Designing a minibinder against a bacterial SUI1 domain

The target was a bacterial SUI1 domain-containing protein. Its site combined a helix, neighboring strands and glycine-rich loops, offering both basic side chains and exposed backbone.

Target sequence: MSTTRLVFSTACDNRCKKCGKALKKCRCIASSQLKTKAPNQTIKIQYEKKGRKGNGVCVITNLTLPSAELKTLAKELKTKCGSGGSIKDQQIEIQGDHREIIKAALEEKQYKVKIAGA

Starting binder, 91 residues: SNFMIMLIKNFIDFIDDLLEANEKYYPEYDEDDFDIYEANAKKVMGNDKDLLLAIDIARELNRKKELPSKETRKLYRKAKRKLEKRLREAQ

Modelled complex:
């Protein structure tokens, strides 16, 4: 049995489906620029202690999203975890140890995810 | 349930952050965070006036970058004691 992951030959036909021009000449705008979710590096979740009493944060890295999508994702994750958080340097920080909840939520969105330090 | 226990523990940590505020440090929260804590407070404690008031005061202090007064710290500790009681009931 071979692993058929893969190789469909993509791509000799990189034309815009709306206008039919080659992508380098395409002037269709806006939503096609926001559709590029390249398959990405594995997202990393790391729990870091920040406080003296053991209060820590989950730091989510390797996100390659536009700022608006990053903000939406951060709000969704904060809501699922029931805690606050912020975005710093293209990374999402969520207060508290919620690594498994965050991993499950991101995997549900079809991201590859690992928890660092396990 | 485990989700309820998680929410209660998150609240205790939130209150502890607020109590740790001093001239060298105060917690940094986004405005949205207070909406999340308010909604979760209603889930775990109903319309408990002390907890909801504590969240309202914390929102205002965060906006103004002000430290809590002695009276506000007493309210925070009272809210924390209620949360700790609810945690024992949920476990």
């Amino acid at each position: 049995m071979s692993t058929t992951r893969l190789v469909f030959s993509t791509a000799c036909d990189n034309r815009c489906k709306k206008c039919g021009k080659a992508l380098k000449k395409c002037r269709c705008i806006a939503s096609s620029q926001l559709k590029t979710k390249a398959p990405n590096q594995t997202i990393k979740i790391q729990y870091e202690k920040k406080g003296r009493k053991g209060n820590g944060v989950c730091v989510i890295t390797n996100l390659t999203l536009p700022s608006a999508e990053l903000k939406t994702l951060a709000k969704e994750l904060k809501t699922k975890c029931g805690s606050g958080g912020s975005i710093k340097d293209q990374q999402i920080e969520i207060q508290g140890d919620h690594r498994e909840i965050i991993k499950a939520a991101l995997e549900e969105k079809q991201y590859k995810v690992k928890i660092a330090g396990a | 349930s485990n989700f309820m226990i998680m929410l209660i523990k998150n609240f205790i940590d939130f209150i502890d952050d607020l109590l740790e505020a001093n001239e060298k440090y105060y917690p940094e929260y986004d405005e949205d965070d207070f909406d999340i804590y308010e909604a979760n407070a209603k889930k775990v404690m109903g319309n408990d006036k002390d907890l909801l008031l504590a969240i309202d005061i914390a929102r205002e202090l965060n906006r103004k970058k002000e430290l809590p007064s002695k009276e506000t710290r007493k309210l925070y500790r009272k809210a924390k004691r209620k949360l700790e009681k609810r945690l024992r009931e949920a476990q």

Every structure here was computed, and every statement about binding came from a prediction of the interface, not a measurement.

Initially, the binder's first helix placed Met6 and Asn10 against the target's Cys81 and His98. Its second helix set Asp33, Ile36 and Tyr37 along the target's stretch from Lys78 to Gly85, and a loop joined the two helices.

The first candidate, D30Y, was predicted to bind about as tightly as the starting design, which remained the running best. This loop position traded a salt bridge with the target's Lys78 for packing against Ser86, apparently an even exchange.

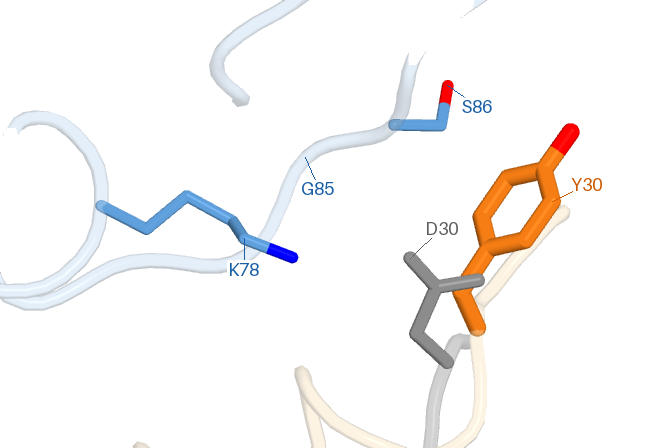
D30Y near target Lys78, Gly85 and Ser86, with the old side chain gray, the new one orange and target residues blue. These views use one predicted model apiece and draw its polar contacts as dashes; the text counts only contacts that most of the models share.

Following N10T, in the first helix, modelled binding was as strong as before. Asparagine had hydrogen-bonded to the target's His98 and the backbone of Cys81 and Gly82, whereas the shorter threonine rested against Ser83 and His98. New packing by binder Asp17 and Tyr25 may have compensated. The edit was not kept.

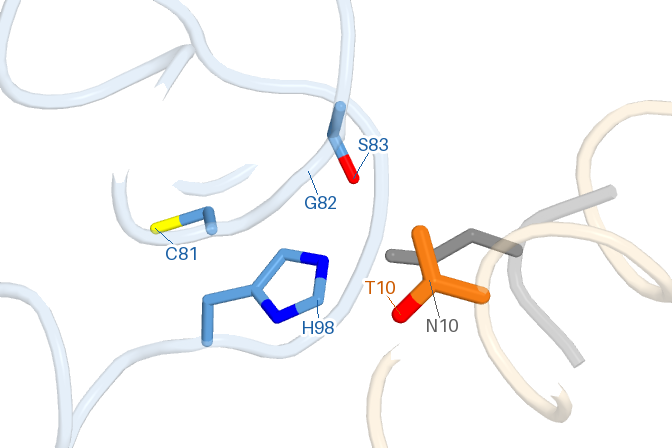
N10T with target Cys81, Gly82, Ser83 and His98.

Carrying E20D, the binder was expected to attach about as firmly, so the running best stood. Both acids only grazed the target from this loop position, glutamate at Lys53 and aspartate at Arg52, Lys53 and Asn55, which probably left little to lose.

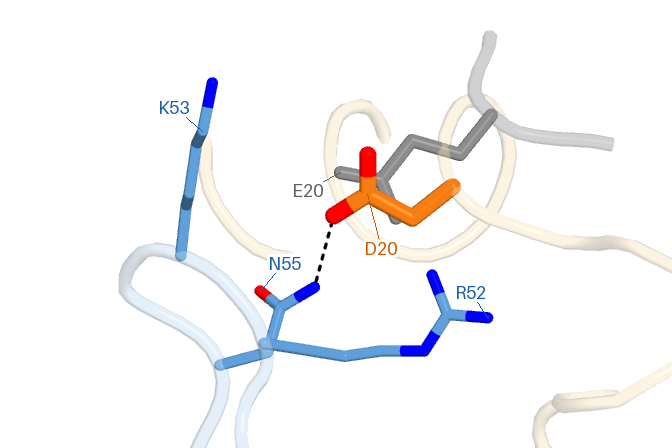
E20D with target Arg52, Lys53 and Asn55.

Y37T was predicted to disfavor complex formation strongly. From the second helix, tyrosine had lain against the target's Ser83 and Gly84 and hydrogen-bonded to the Gly84 backbone. A flat ring suits the open surface over a glycine, which threonine probably could not cover. The variant could not be placed reliably, so its contacts were unknown.

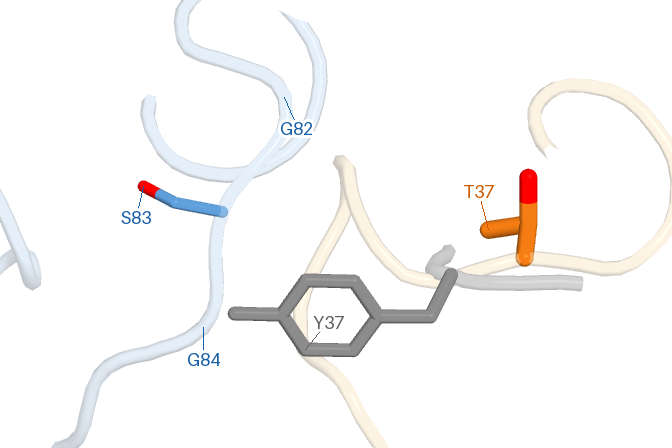
Y37T laid onto the earlier design's pose, with target Gly82, Ser83 and Gly84.

For N40Q, also in the second helix, the computed verdict was worsened binding. Asparagine had only brushed the target's Gly82, while the longer glutamine packed against it. That added contact did not explain the decline.

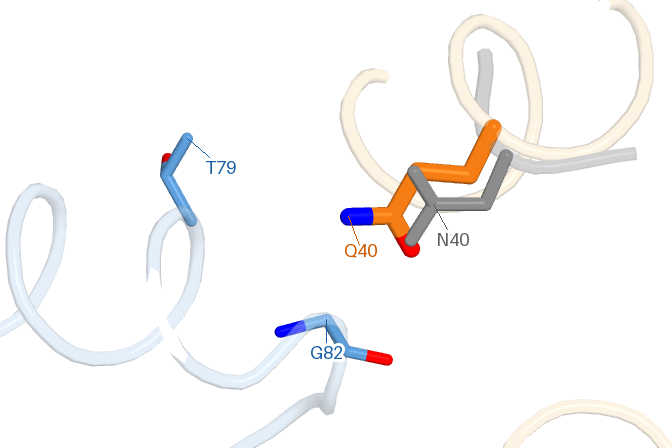
N40Q with target Thr79 and Gly82.

In predicted binding, the D17W candidate was improved, and it became the running best. Aspartate had made no lasting target contact from the first helix. Tryptophan reached the target's Arg52, Val57 and Gln95, and binder Tyr29 gained packing and a hydrogen bond with Gln95. The large ring plausibly filled space that the short acid had left empty.

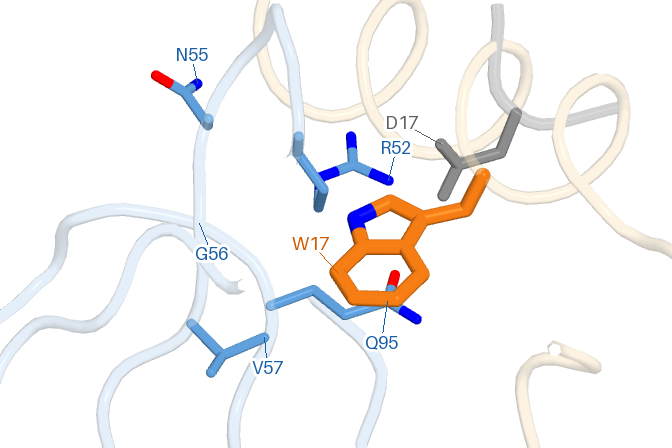
D17W with target Arg52, Asn55, Gly56, Val57 and Gln95.

The A21P candidate was predicted to bind less tightly than the running best. Neither residue held a steady target contact from this loop position, but proline restricts the backbone and may have displaced its neighbors. Despite gains elsewhere, binder Glu20 lost a salt bridge with the target's Arg52, and binder Tyr29 let go of Gln95.

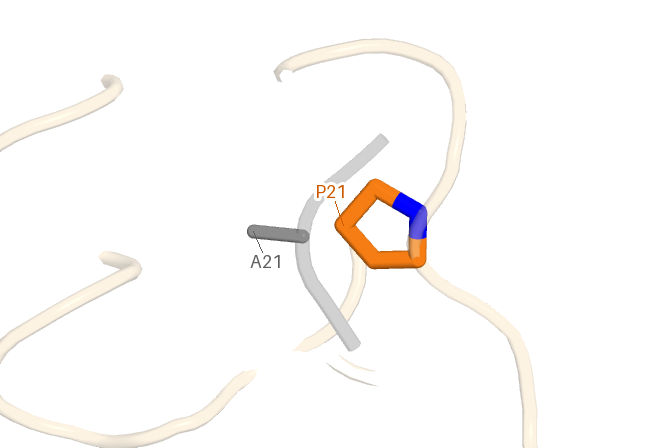
A21P, with no target residue close enough to be drawn.

Following Y29Q, in the same loop, modelled binding was weaker. Tyrosine had both packed against and hydrogen-bonded to the target's Gln95, which glutamine scarcely reached, and the binder's Glu20 salt bridge also disappeared. A flexible amide seemed a poor substitute for the ring.

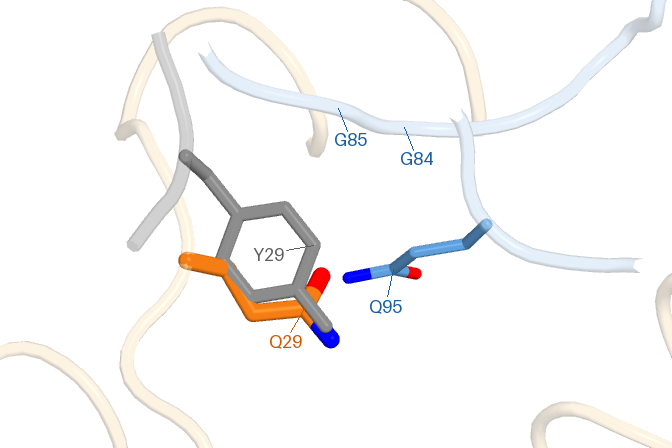
Y29Q with target Gly84, Gly85 and Gln95.

Carrying W17K, the binder was expected to attach with roughly equal firmness, and tryptophan stayed. Lysine gave up packing on the target's Arg52 and Val57 but kept it on Gln95, and hydrogen-bonded to Gln95 and the backbone of Asn55 and Gly56. This suggested that a long side chain could serve here through either packing or polar contacts.

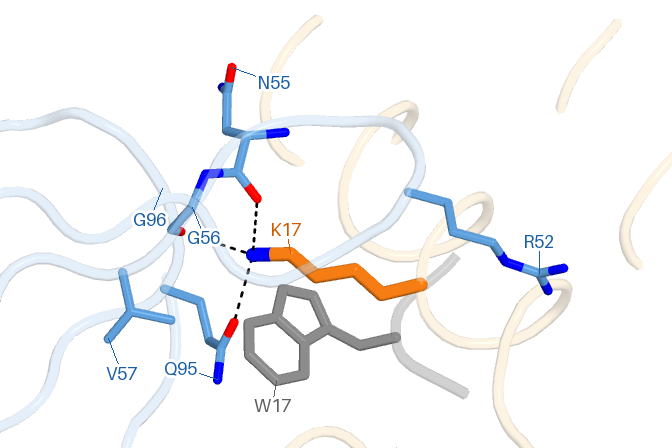
W17K with target Arg52, Asn55, Gly56, Val57, Gln95 and Gly96.

E20P was predicted to favor complex formation and joined D17W in the running best. Glutamate's salt bridge with the target's Arg52 gave way to a glancing proline contact. However, the backbone of binder Asp16 gained a hydrogen bond to Arg52, and binder Trp17 shifted from Arg52, Val57 and Gln95 to pack on Gly51 and Asn55. Proline may have helped by setting the loop's shape.

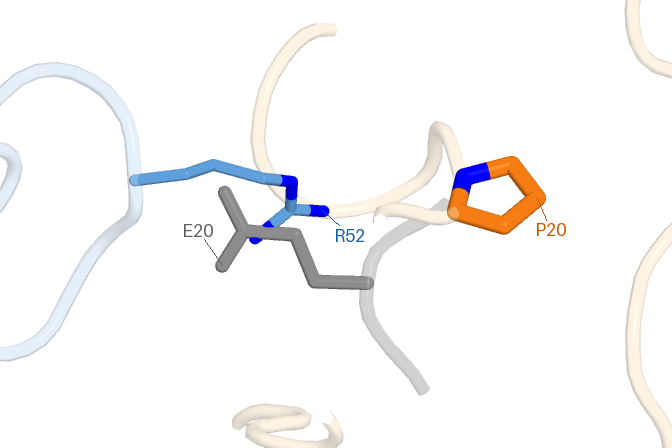
E20P with target Arg52.

When A21P was tried on this new background, the computed verdict was worsened binding. Alanine and proline both packed against the target's Arg52, but binder Glu28 lost its contact with Lys88. As before, proline here seemed to disturb other parts of the loop.

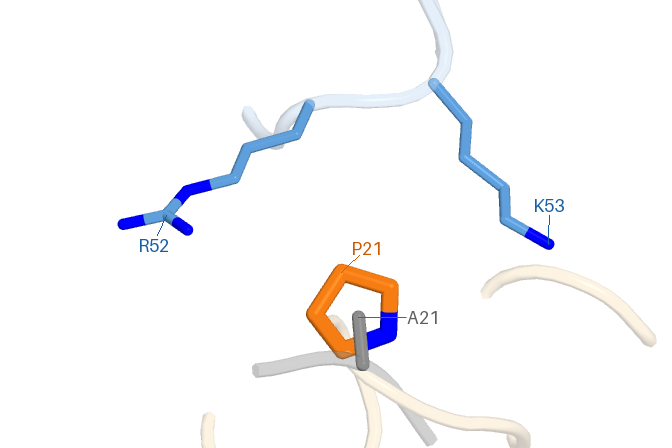
A21P with target Arg52 and Lys53.

In predicted binding, the E28R candidate was impaired. The loop glutamate had rested against the target's Lys88, and arginine put a positive charge beside that lysine, probably repelling it. Binder Trp17 also lost contact with Gly51, and binder Leu19 and Ala21 with Arg52.

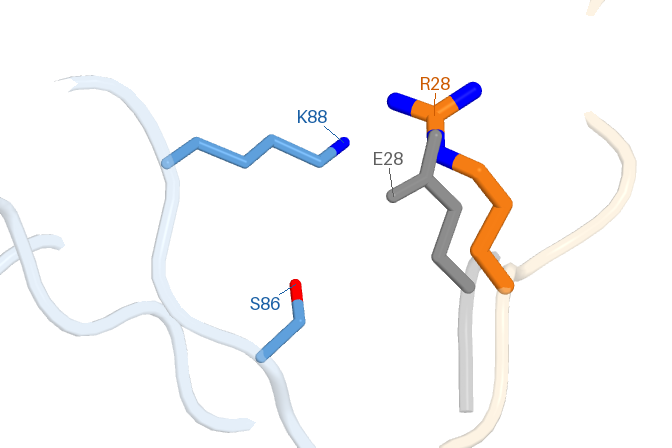
E28R with target Ser86 and Lys88.

The E28V candidate was predicted to bind far less tightly than the running best. Valine left the target's Lys88 and only skimmed Ser86, while binder Trp17 lost its contacts with Gly51 and Gln95. Since a neutral residue fared so poorly, repulsion could not be the whole story, and glutamate's length or its fit to the loop probably mattered too.

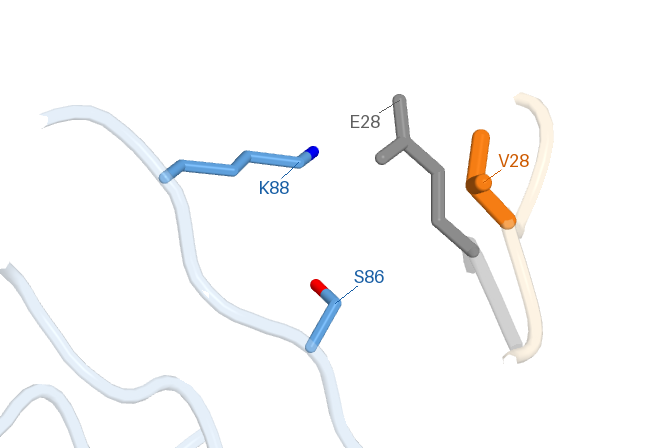
E28V with target Ser86 and Lys88.

Following L7P, modelled binding was weaker. Leucine had only just reached the target's Gly82, and proline made no stable contact. Proline lacks the backbone hydrogen a helix needs, so it may have distorted the first helix. Binder Asp16 and Trp17 lost hydrogen bonds to the target, although Tyr29 and Tyr37 gained them.

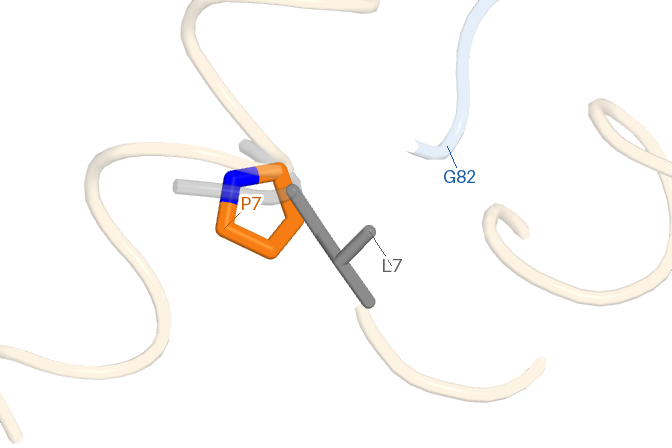
L7P with target Gly82.

Carrying W17N, the binder was expected to attach less firmly. Tryptophan had covered the target's Lys50, Gly51 and Asn55 and hydrogen-bonded to Gln95. Asparagine merely brushed Lys53 and Gln95, and neighboring binder residues lost their hold on Arg52. Like the original aspartate, it seemed too short to span the distance that tryptophan and lysine could.

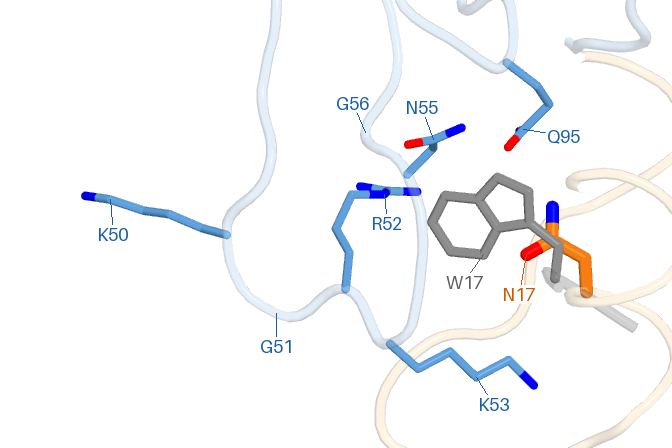
W17N with target Lys50, Gly51, Arg52, Lys53, Asn55, Gly56 and Gln95.

D33S was predicted to favor complex formation strongly and was carried forward. In the second helix, serine surrendered aspartate's packing and salt bridge with the target's Lys78, but still packed on Gly84 and hydrogen-bonded to the Gly85 backbone. Binder Asp30 gained a backbone-to-backbone hydrogen bond with Gly85, and binder Trp17 and Tyr29 packed on Gln95, though two hydrogen bonds to Arg52 were lost. The smaller side chain may have let the binder settle closer to the target's strand.

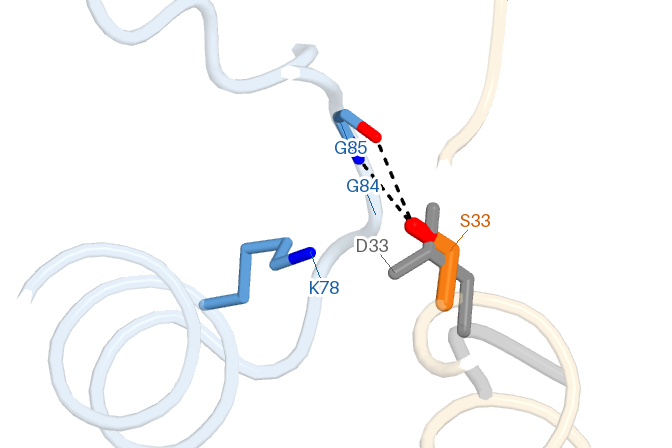
D33S with target Lys78, Gly84 and Gly85.

For S33G, the computed verdict was greatly worsened binding. Glycine lost serine's packing on the target's Gly84 and its hydrogen bond to Gly85, keeping only faint contact with Lys78 and Gly84. Binder Tyr37 also lost a hydrogen bond to Ser83. Smallness alone was apparently insufficient, and glycine may also have loosened the helix.

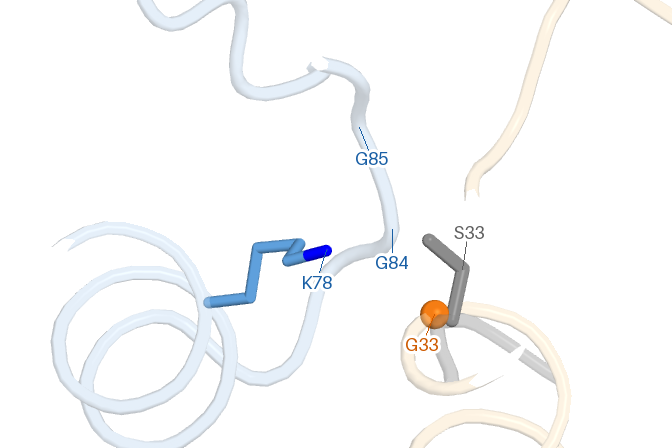
S33G with target Lys78, Gly84 and Gly85.

The best design overall combined D17W, E20P and D33S. It had a confidently modelled interface and was predicted to bind far better than the start.

Final binder: SNFMIMLIKNFIDFIDWLLPANEKYYPEYDEDSFDIYEANAKKVMGNDKDLLLAIDIARELNRKKELPSKETRKLYRKAKRKLEKRLREAQ

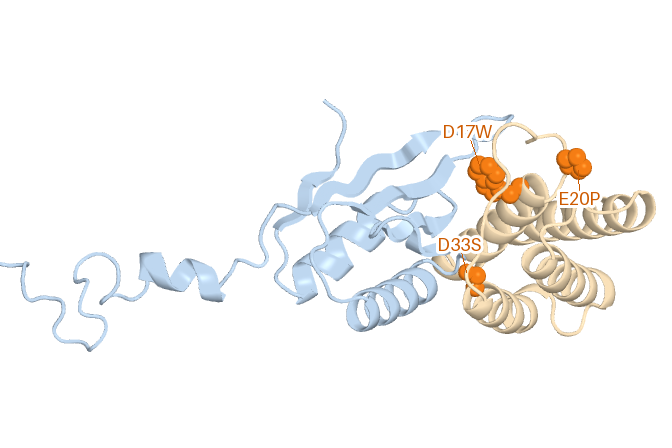
The final complex, with the target pale blue, the binder pale orange and side chains that differ from the start as orange spheres.

The predictions favored a close fit to the target's backbone from Gly82 to Gly85, with a tyrosine ring at binder position 37 and a small hydrogen-bonding serine at 33. Near the target's Asn55 and Gln95, they favored a long side chain at binder position 17, either tryptophan or lysine, supported by Tyr29. In the binder's loop, they preferred proline at 20 and glutamate at 28, facing the target's Lys88. Binder Asn10 and Asp30 made polar contacts, but each tolerated the replacement tried.

The predictions argued against short side chains at binder positions 17 and 37, glycine at 33, proline at 7 or 21, arginine or valine at 28, and glutamine at 29 or 40. Although the site was rich in basic residues, individual salt bridges proved expendable in the models, and shape and backbone hydrogen bonding appeared to count for more.